# Residue replacements in a nanobody designed against a plant leucine-rich repeat protein

The starting design was a 114-residue nanobody modelled against a leucine-rich repeat-containing N-terminal plant-type domain-containing protein from Mesangiospermae. All structures and binding effects were computed and await testing by experiment.

Target sequence, possibly a single domain: MRKHHKKLVLALLSLVAVVFSATDPNDFAILQAFRGGLENPELLEWPANDDDPCGQSWKHVFCSGLRVAQIQVQNMSLKGVLPQNLNQLTKLQRLGLQKNQFTGALPSLSGLSELQSVYLDANQFD

Starting nanobody: QVQLQESGGGLVQAGGSLRLSCAASGSISSFPYTGWYRQAPGKQREFVAISTDTVTAYAGSVKGRFTISRDNAKNTVYLQMNSLEPEDTAVYYCNVYESGLKYWGQGTQVTVSA

Predicted starting complex, target first:
Amino acid sequence: MRKHHKKLVLALLSLVAVVFSATDPNDFAILQAFRGGLENPELLEWPANDDDPCGQSWKHVFCSGLRVAQIQVQNMSLKGVLPQNLNQLTKLQRLGLQKNQFTGALPSLSGLSELQSVYLDANQFD
Amino acid sequence: QVQLQESGGGLVQAGGSLRLSCAASGSISSFPYTGWYRQAPGKQREFVAISTDTVTAYAGSVKGRFTISRDNAKNTVYLQMNSLEPEDTAVYYCNVYESGLKYWGQGTQVTVSA
Repeated sequence: MRKHHKKLVLALLSLVAVVFSATDPNDFAILQAFRGGLENPELLEWPANDDDPCGQSWKHVFCSGLRVAQIQVQNMSLKGVLPQNLNQLTKLQRLGLQKNQFTGALPSLSGLSELQSVYLDANQFD
Repeated sequence: QVQLQESGGGLVQAGGSLRLSCAASGSISSFPYTGWYRQAPGKQREFVAISTDTVTAYAGSVKGRFTISRDNAKNTVYLQMNSLEPEDTAVYYCNVYESGLKYWGQGTQVTVSA
């Protein structure tokens, strides 16, 4: 009895490392691509060890349920390039990028059927 | 039901390269979302790379030096680490997202000496 009970407990402990992700993993990956394209990503104040943007730790990110719905980073002195797959945030409603130092090509926004507003002015896009 | 085992770590001089492997076993039907994280002594674990079926992304500190890849036939994910620096010294962990759950490996030590 005790040996079987201890083996069961040890087996359960080896399986406990499972964590359910709340935010859609593709939306998370795209936000990491956004962060990875910046020269100064520390200004976002996004945590290094968190994978739940729809929680409360990712400033300037707002969600509808478990999907990223808004990115609001206007007037933050951000420098860098945008990820070319940004339009795979398929529930995106608002994109506020104005008054930064973004460079490079604007990514396509095609397919974003819920997009309501995009602000891109006062940047250095091609 | 998914077990992950990292390998390929070790001691390497600055400027060198290592390839880490993350082998998955158990009830895994596909390899849709995989990531690499690292933890240096006394620090919190931090994001390194993620690969999904449509997106690949890297932390800015490793972009251009590290490459995530996968071999779905072998249920294995790789992290090719080039131009290693002492600041890359850490335990490296892989994770897999499967059926709404996230699984972690036990880690492999990478040490980069000056």

Residues are numbered sequentially along each chain and belong to the nanobody unless assigned to the target.

CDR2 lay along a helical stretch of the target, with I50, V55 and A57 covering target F28, A29, I30, Q32 and A33. Framework F47 rested on target Q32 and shared a backbone hydrogen bond with target A48. Y33 in CDR1 met target P25, while CDR3 reached target residues V18 to S21 and the target loop residue D51. This design was the first baseline.

## I50P and K102Y

I50 lay against target F28 and A29, while K102 formed a salt bridge with target D51 and a backbone hydrogen bond with target V19. The mutant ranked far worse. Its pose shifted, bringing P50 against target A29 and Q32 and Y102 against target F28 and D51. Both polar links at position 102 and the F47 backbone bond disappeared. Charge removal and proline's backbone constraints may both have contributed.

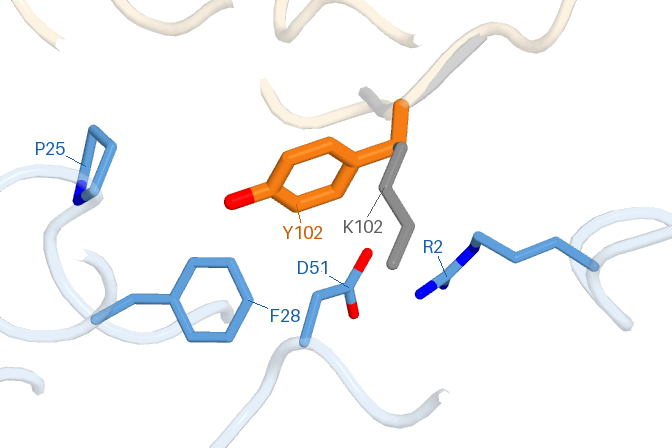
K102Y near target R2, P25, F28 and D51, with the old binder laid onto the new pose (old side chain gray, new orange, target blue). Here and below, any dashes link polar atoms that lie close in one sampled model; the discussion ignores those that don't recur across predictions.

## Y33D and T54I

Y33 contacted target P25, and T54 hydrogen-bonded to target Q88. Predicted binding was reduced. D33 still met target P25, but I54, lacking a hydroxyl, traded its hydrogen bond for packing against target N26, possibly a poor exchange.

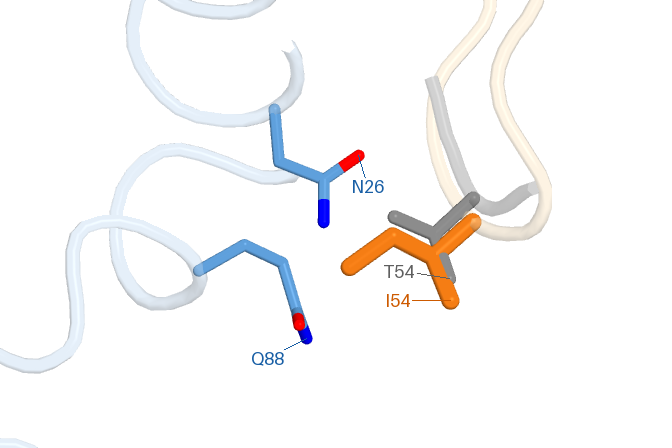
T54I beside target N26 and Q88.

## Y33R and V55M

Y33 rested on target P25, and V55 on target A29 and I30. This mutant was a poorer predicted binder. Both positions kept their partners and M55 also reached target Q88, so the contacts did not explain the decline.

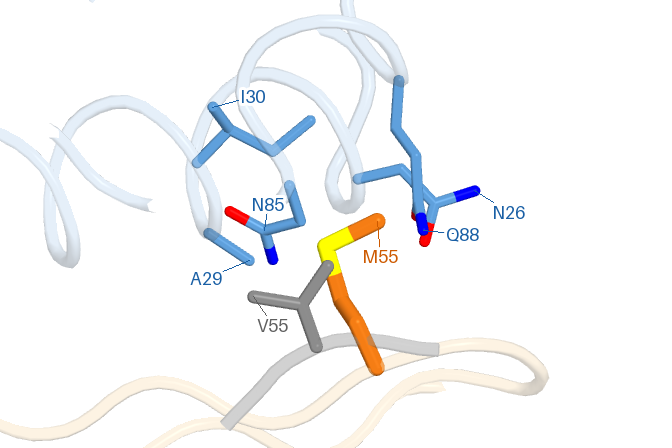
V55M among target N26, A29, I30, N85 and Q88.

## Y33E and T52V

Y33 touched target P25, and T52 hydrogen-bonded to the adjacent target N26. Predicted binding was greatly reduced, and no reliable pose emerged. Valine resembles threonine in shape but cannot make its side-chain hydrogen bond, which may have been part of the cost.

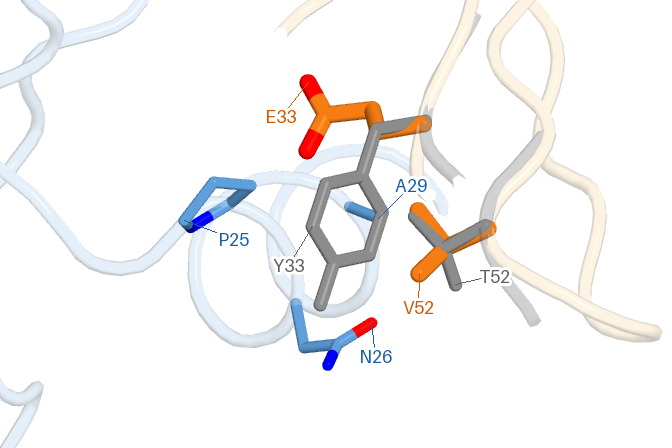
Y33E and T52V laid onto the earlier design's pose, near target P25, N26 and A29.

## T52Y and D53L

T52 hydrogen-bonded to target N26, which D53 only grazed. The pair was predicted to be very harmful, leaving the nanobody's placement uncertain. Tyrosine may have been too bulky for a site occupied by a small polar residue.

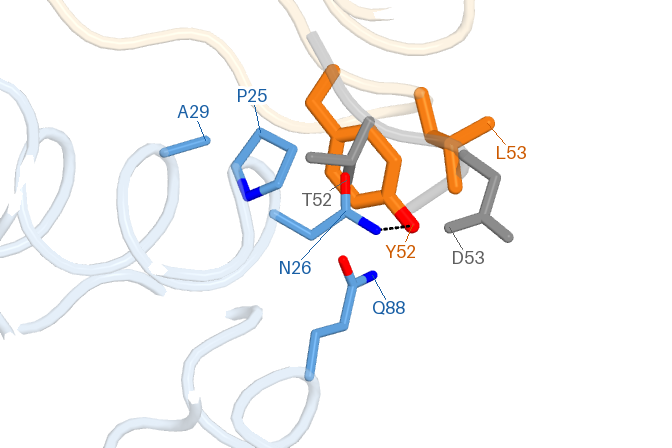
T52Y and D53L with target P25, N26, A29 and Q88.

## D53R and K102M

D53 brushed target N26, whereas K102 engaged target V19 and D51. The mutant was predicted to bind much worse and could not be placed with confidence. Methionine retains much of lysine's length without its charge, suggesting loss of the salt bridge as one cause.

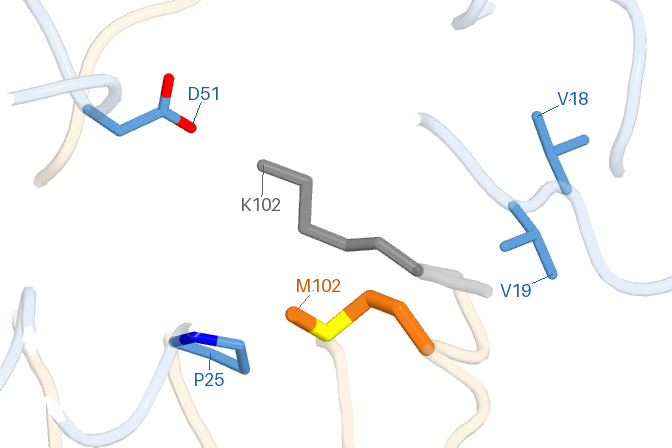
K102M with target V18, V19, P25 and D51.

## G100V and Y103R

G100 lightly touched target F20 and S21, and Y103 leaned on target V18. These replacements ranked far worse, with no dependable pose. Charged arginine may have suited the nonpolar target V18 poorly, although its effect could not be separated from that of V100.

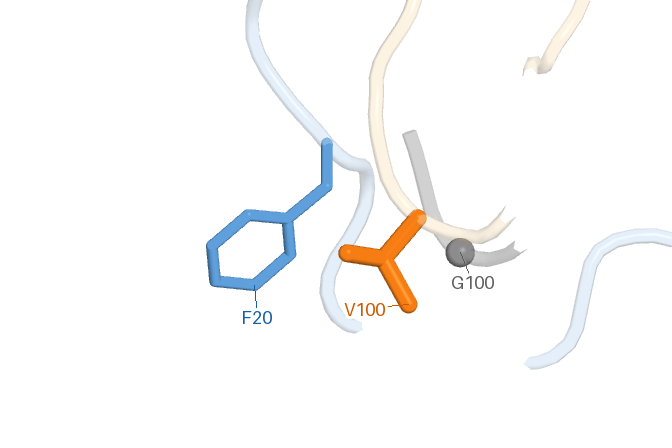
G100V beside target F20.

## Y33T and I50L

Y33 sat against target P25, and I50 against target F28 and A29. The mutant ranked worse. T33 and L50 touched the same partners, leaving no evident explanation in the contacts.

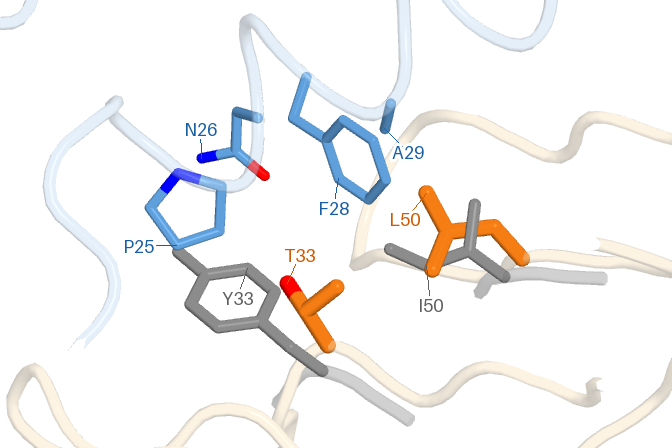
I50L and Y33T with target P25, N26, F28 and A29.

## A57V and K102T

A57 fitted against target Q32 and A33, while K102 paired with target D51 and contacted target V19. A much poorer predicted binder resulted, with no trustworthy pose. Valine may have crowded the helix, and neutral threonine could not have preserved the salt bridge.

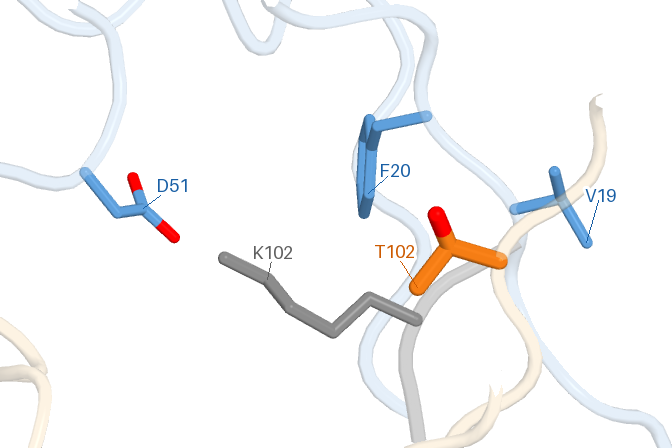
K102T near target V19, F20 and D51.

## Y58T and Y97E

Y58 skimmed target Q32 and G36, while Y97 contacted target S21 and hydrogen-bonded to target D51. Together the replacements were predicted to be harmful. T58 remained peripheral, and E97 met target P25 in place of the former partners, perhaps repelled by the acidic target D51.

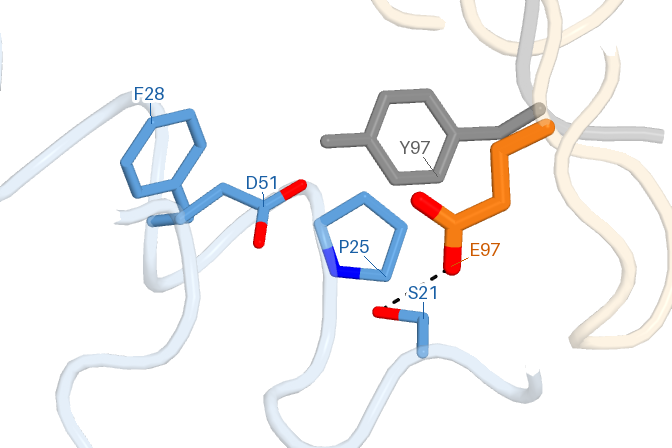
Y97E with target S21, P25, F28 and D51.

## Y33F and L101V

Y33 contacted target P25, and L101 covered target V18 and F20. The mutant was predicted to bind worse. F33 kept its partner, but the shorter V101 made no consistent contact, so lost hydrophobic packing was a plausible cause.

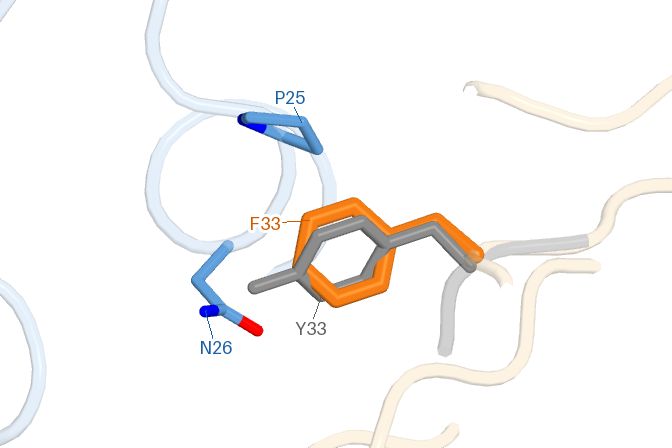
Y33F beside target P25 and N26.

## A59V and S99R

Neither A59 in CDR2 nor S99 in CDR3 touched the target consistently. Predicted binding improved, and both replacements entered the baseline. V59 and R99 also lacked persistent contacts in this mutant, leaving the gain unexplained.

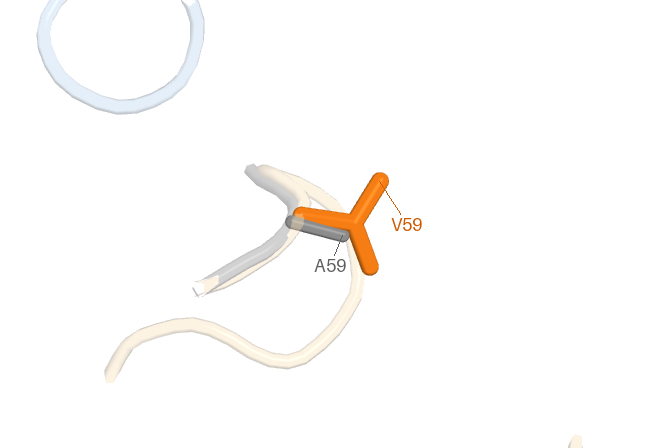
A59V, with no target residue close enough to be drawn.

## I50M and Y103F

In the new baseline, I50 still lay on target F28 and A29, but Y103 no longer had a regular partner. The mutant ranked far worse, and its pose was uncertain. As with proline and leucine, methionine may have fitted the helix less well than isoleucine, though none was tested alone.

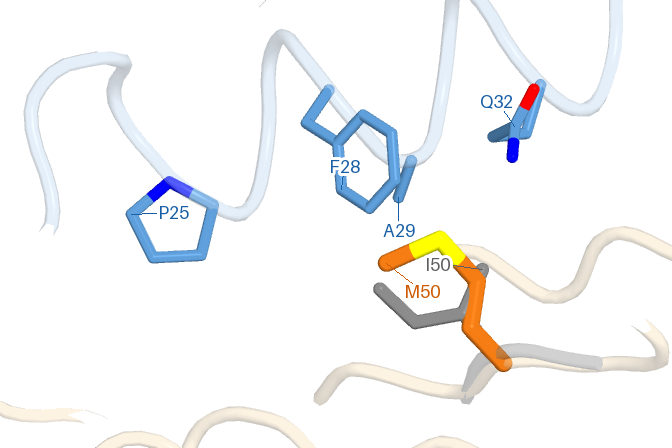
I50M with target P25, F28, A29 and Q32.

## Y33N and G100I

Y33 rested on target P25, and G100 grazed target S21. This mutant was a better predicted binder and became the baseline. N33 kept the contact with target P25, and I100 only brushed target V19. Elsewhere, T52 gained packing against target N26, and Y97 against target D51, suggesting an indirect benefit that could not be assigned to either replacement.

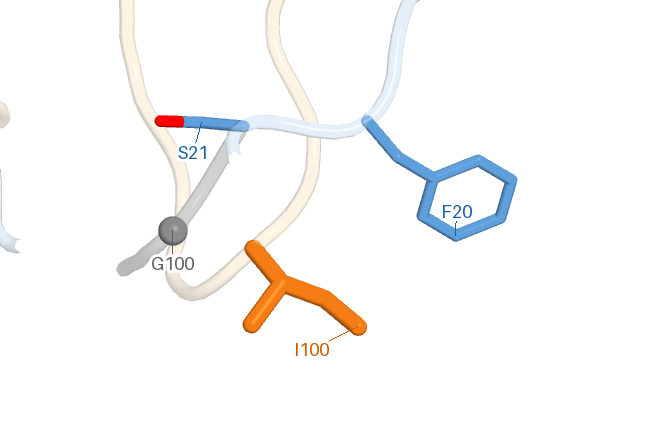
G100I near target F20 and S21.

## V55I and E98R

V55 contacted target A29 and I30, while E98 had no lasting partner. The pair was predicted to be helpful and was carried forward. I55 added target N26 and Q88 to its contacts, and I100 settled against target V18. T54 lost its hydrogen bond to target Q88, and Y97 disengaged from target D51. Broader packing may have outweighed these losses, although M55 had also reached target Q88 in a mutant that ranked worse. R98 stayed clear of the target, but its charge may have contributed.

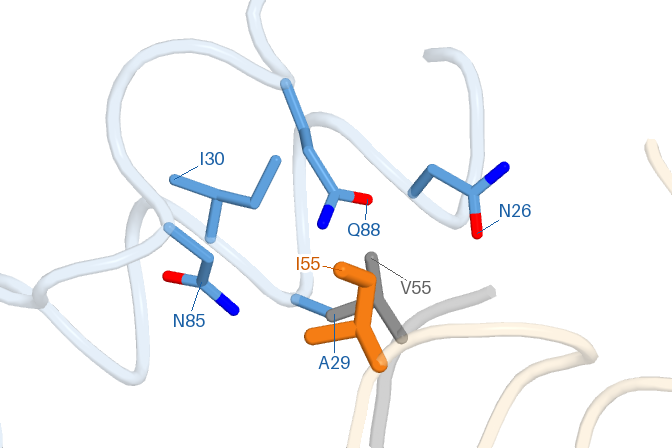
V55I among target N26, A29, I30, N85 and Q88.

## I100G and L101R

I100 lay against target V18, which L101 by then touched only lightly. Predicted binding was sharply reduced, and the baseline was retained. G100 merely skimmed target F20, R101 found no stable partner, and T52 lost contact with target P25. Although T54 regained its bond to target Q88 and Y97 met target A22, the loss of nonpolar cover on target V18 may have mattered more.

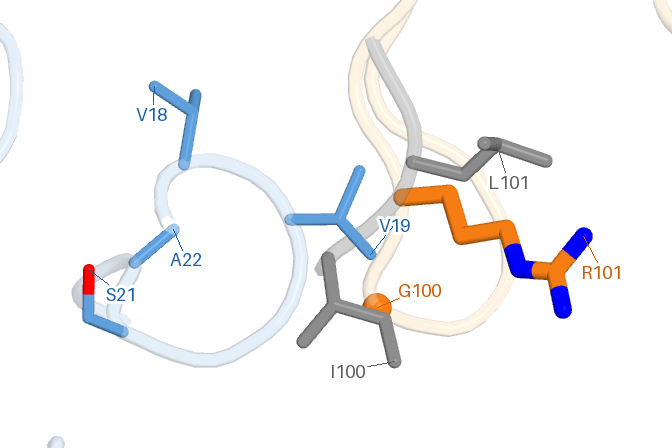
I100G and L101R with target V18, V19, S21 and A22.

## Y33N, V55I, A59V, E98R, S99R and G100I combined

The best design carried these six replacements, ranked far better than the start and had a confidently predicted interface.

Final nanobody: QVQLQESGGGLVQAGGSLRLSCAASGSISSFPNTGWYRQAPGKQREFVAISTDTITAYVGSVKGRFTISRDNAKNTVYLQMNSLEPEDTAVYYCNVYRRILKYWGQGTQVTVSA

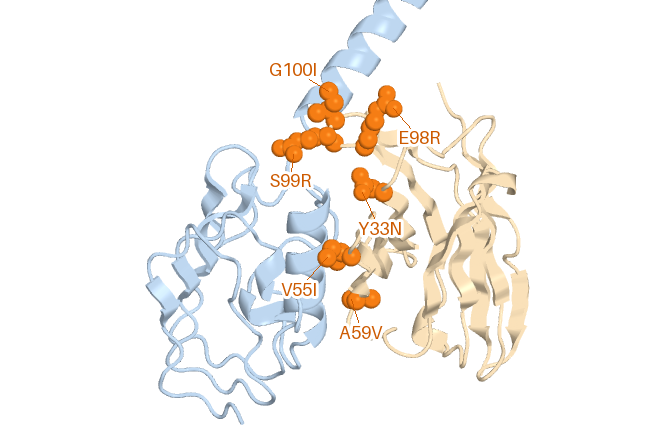
The whole final complex, with the target pale blue, the binder pale orange and side chains that differ from the start as orange spheres.

Because replacements came in pairs, preferences at single positions remained inferences. The predictions favored compact nonpolar side chains along the target helix: I50 on target F28 and A29, I55 around target A29 and I30, and A57 on target Q32 and A33. Flanking these, the small polar T52 hydrogen-bonded to target N26, and aromatic F47 held target Q32 and A48. N33 and Y97 met target P25, although contact from position 33 did not by itself distinguish better mutants from poorer ones.

In CDR3, the predictions favored hydrophobic cover for target V18, supplied by I100, and positive charges facing acidic residues. K102 formed a salt bridge with target D51, and R99, initially without a partner, formed one with target D24 in the final model. The predictions argued against neutralizing K102, exchanging I50 even for similar residues, putting nonpolar or bulky groups at position 52, making position 97 acidic, or stripping nonpolar side chains from positions 100 and 101.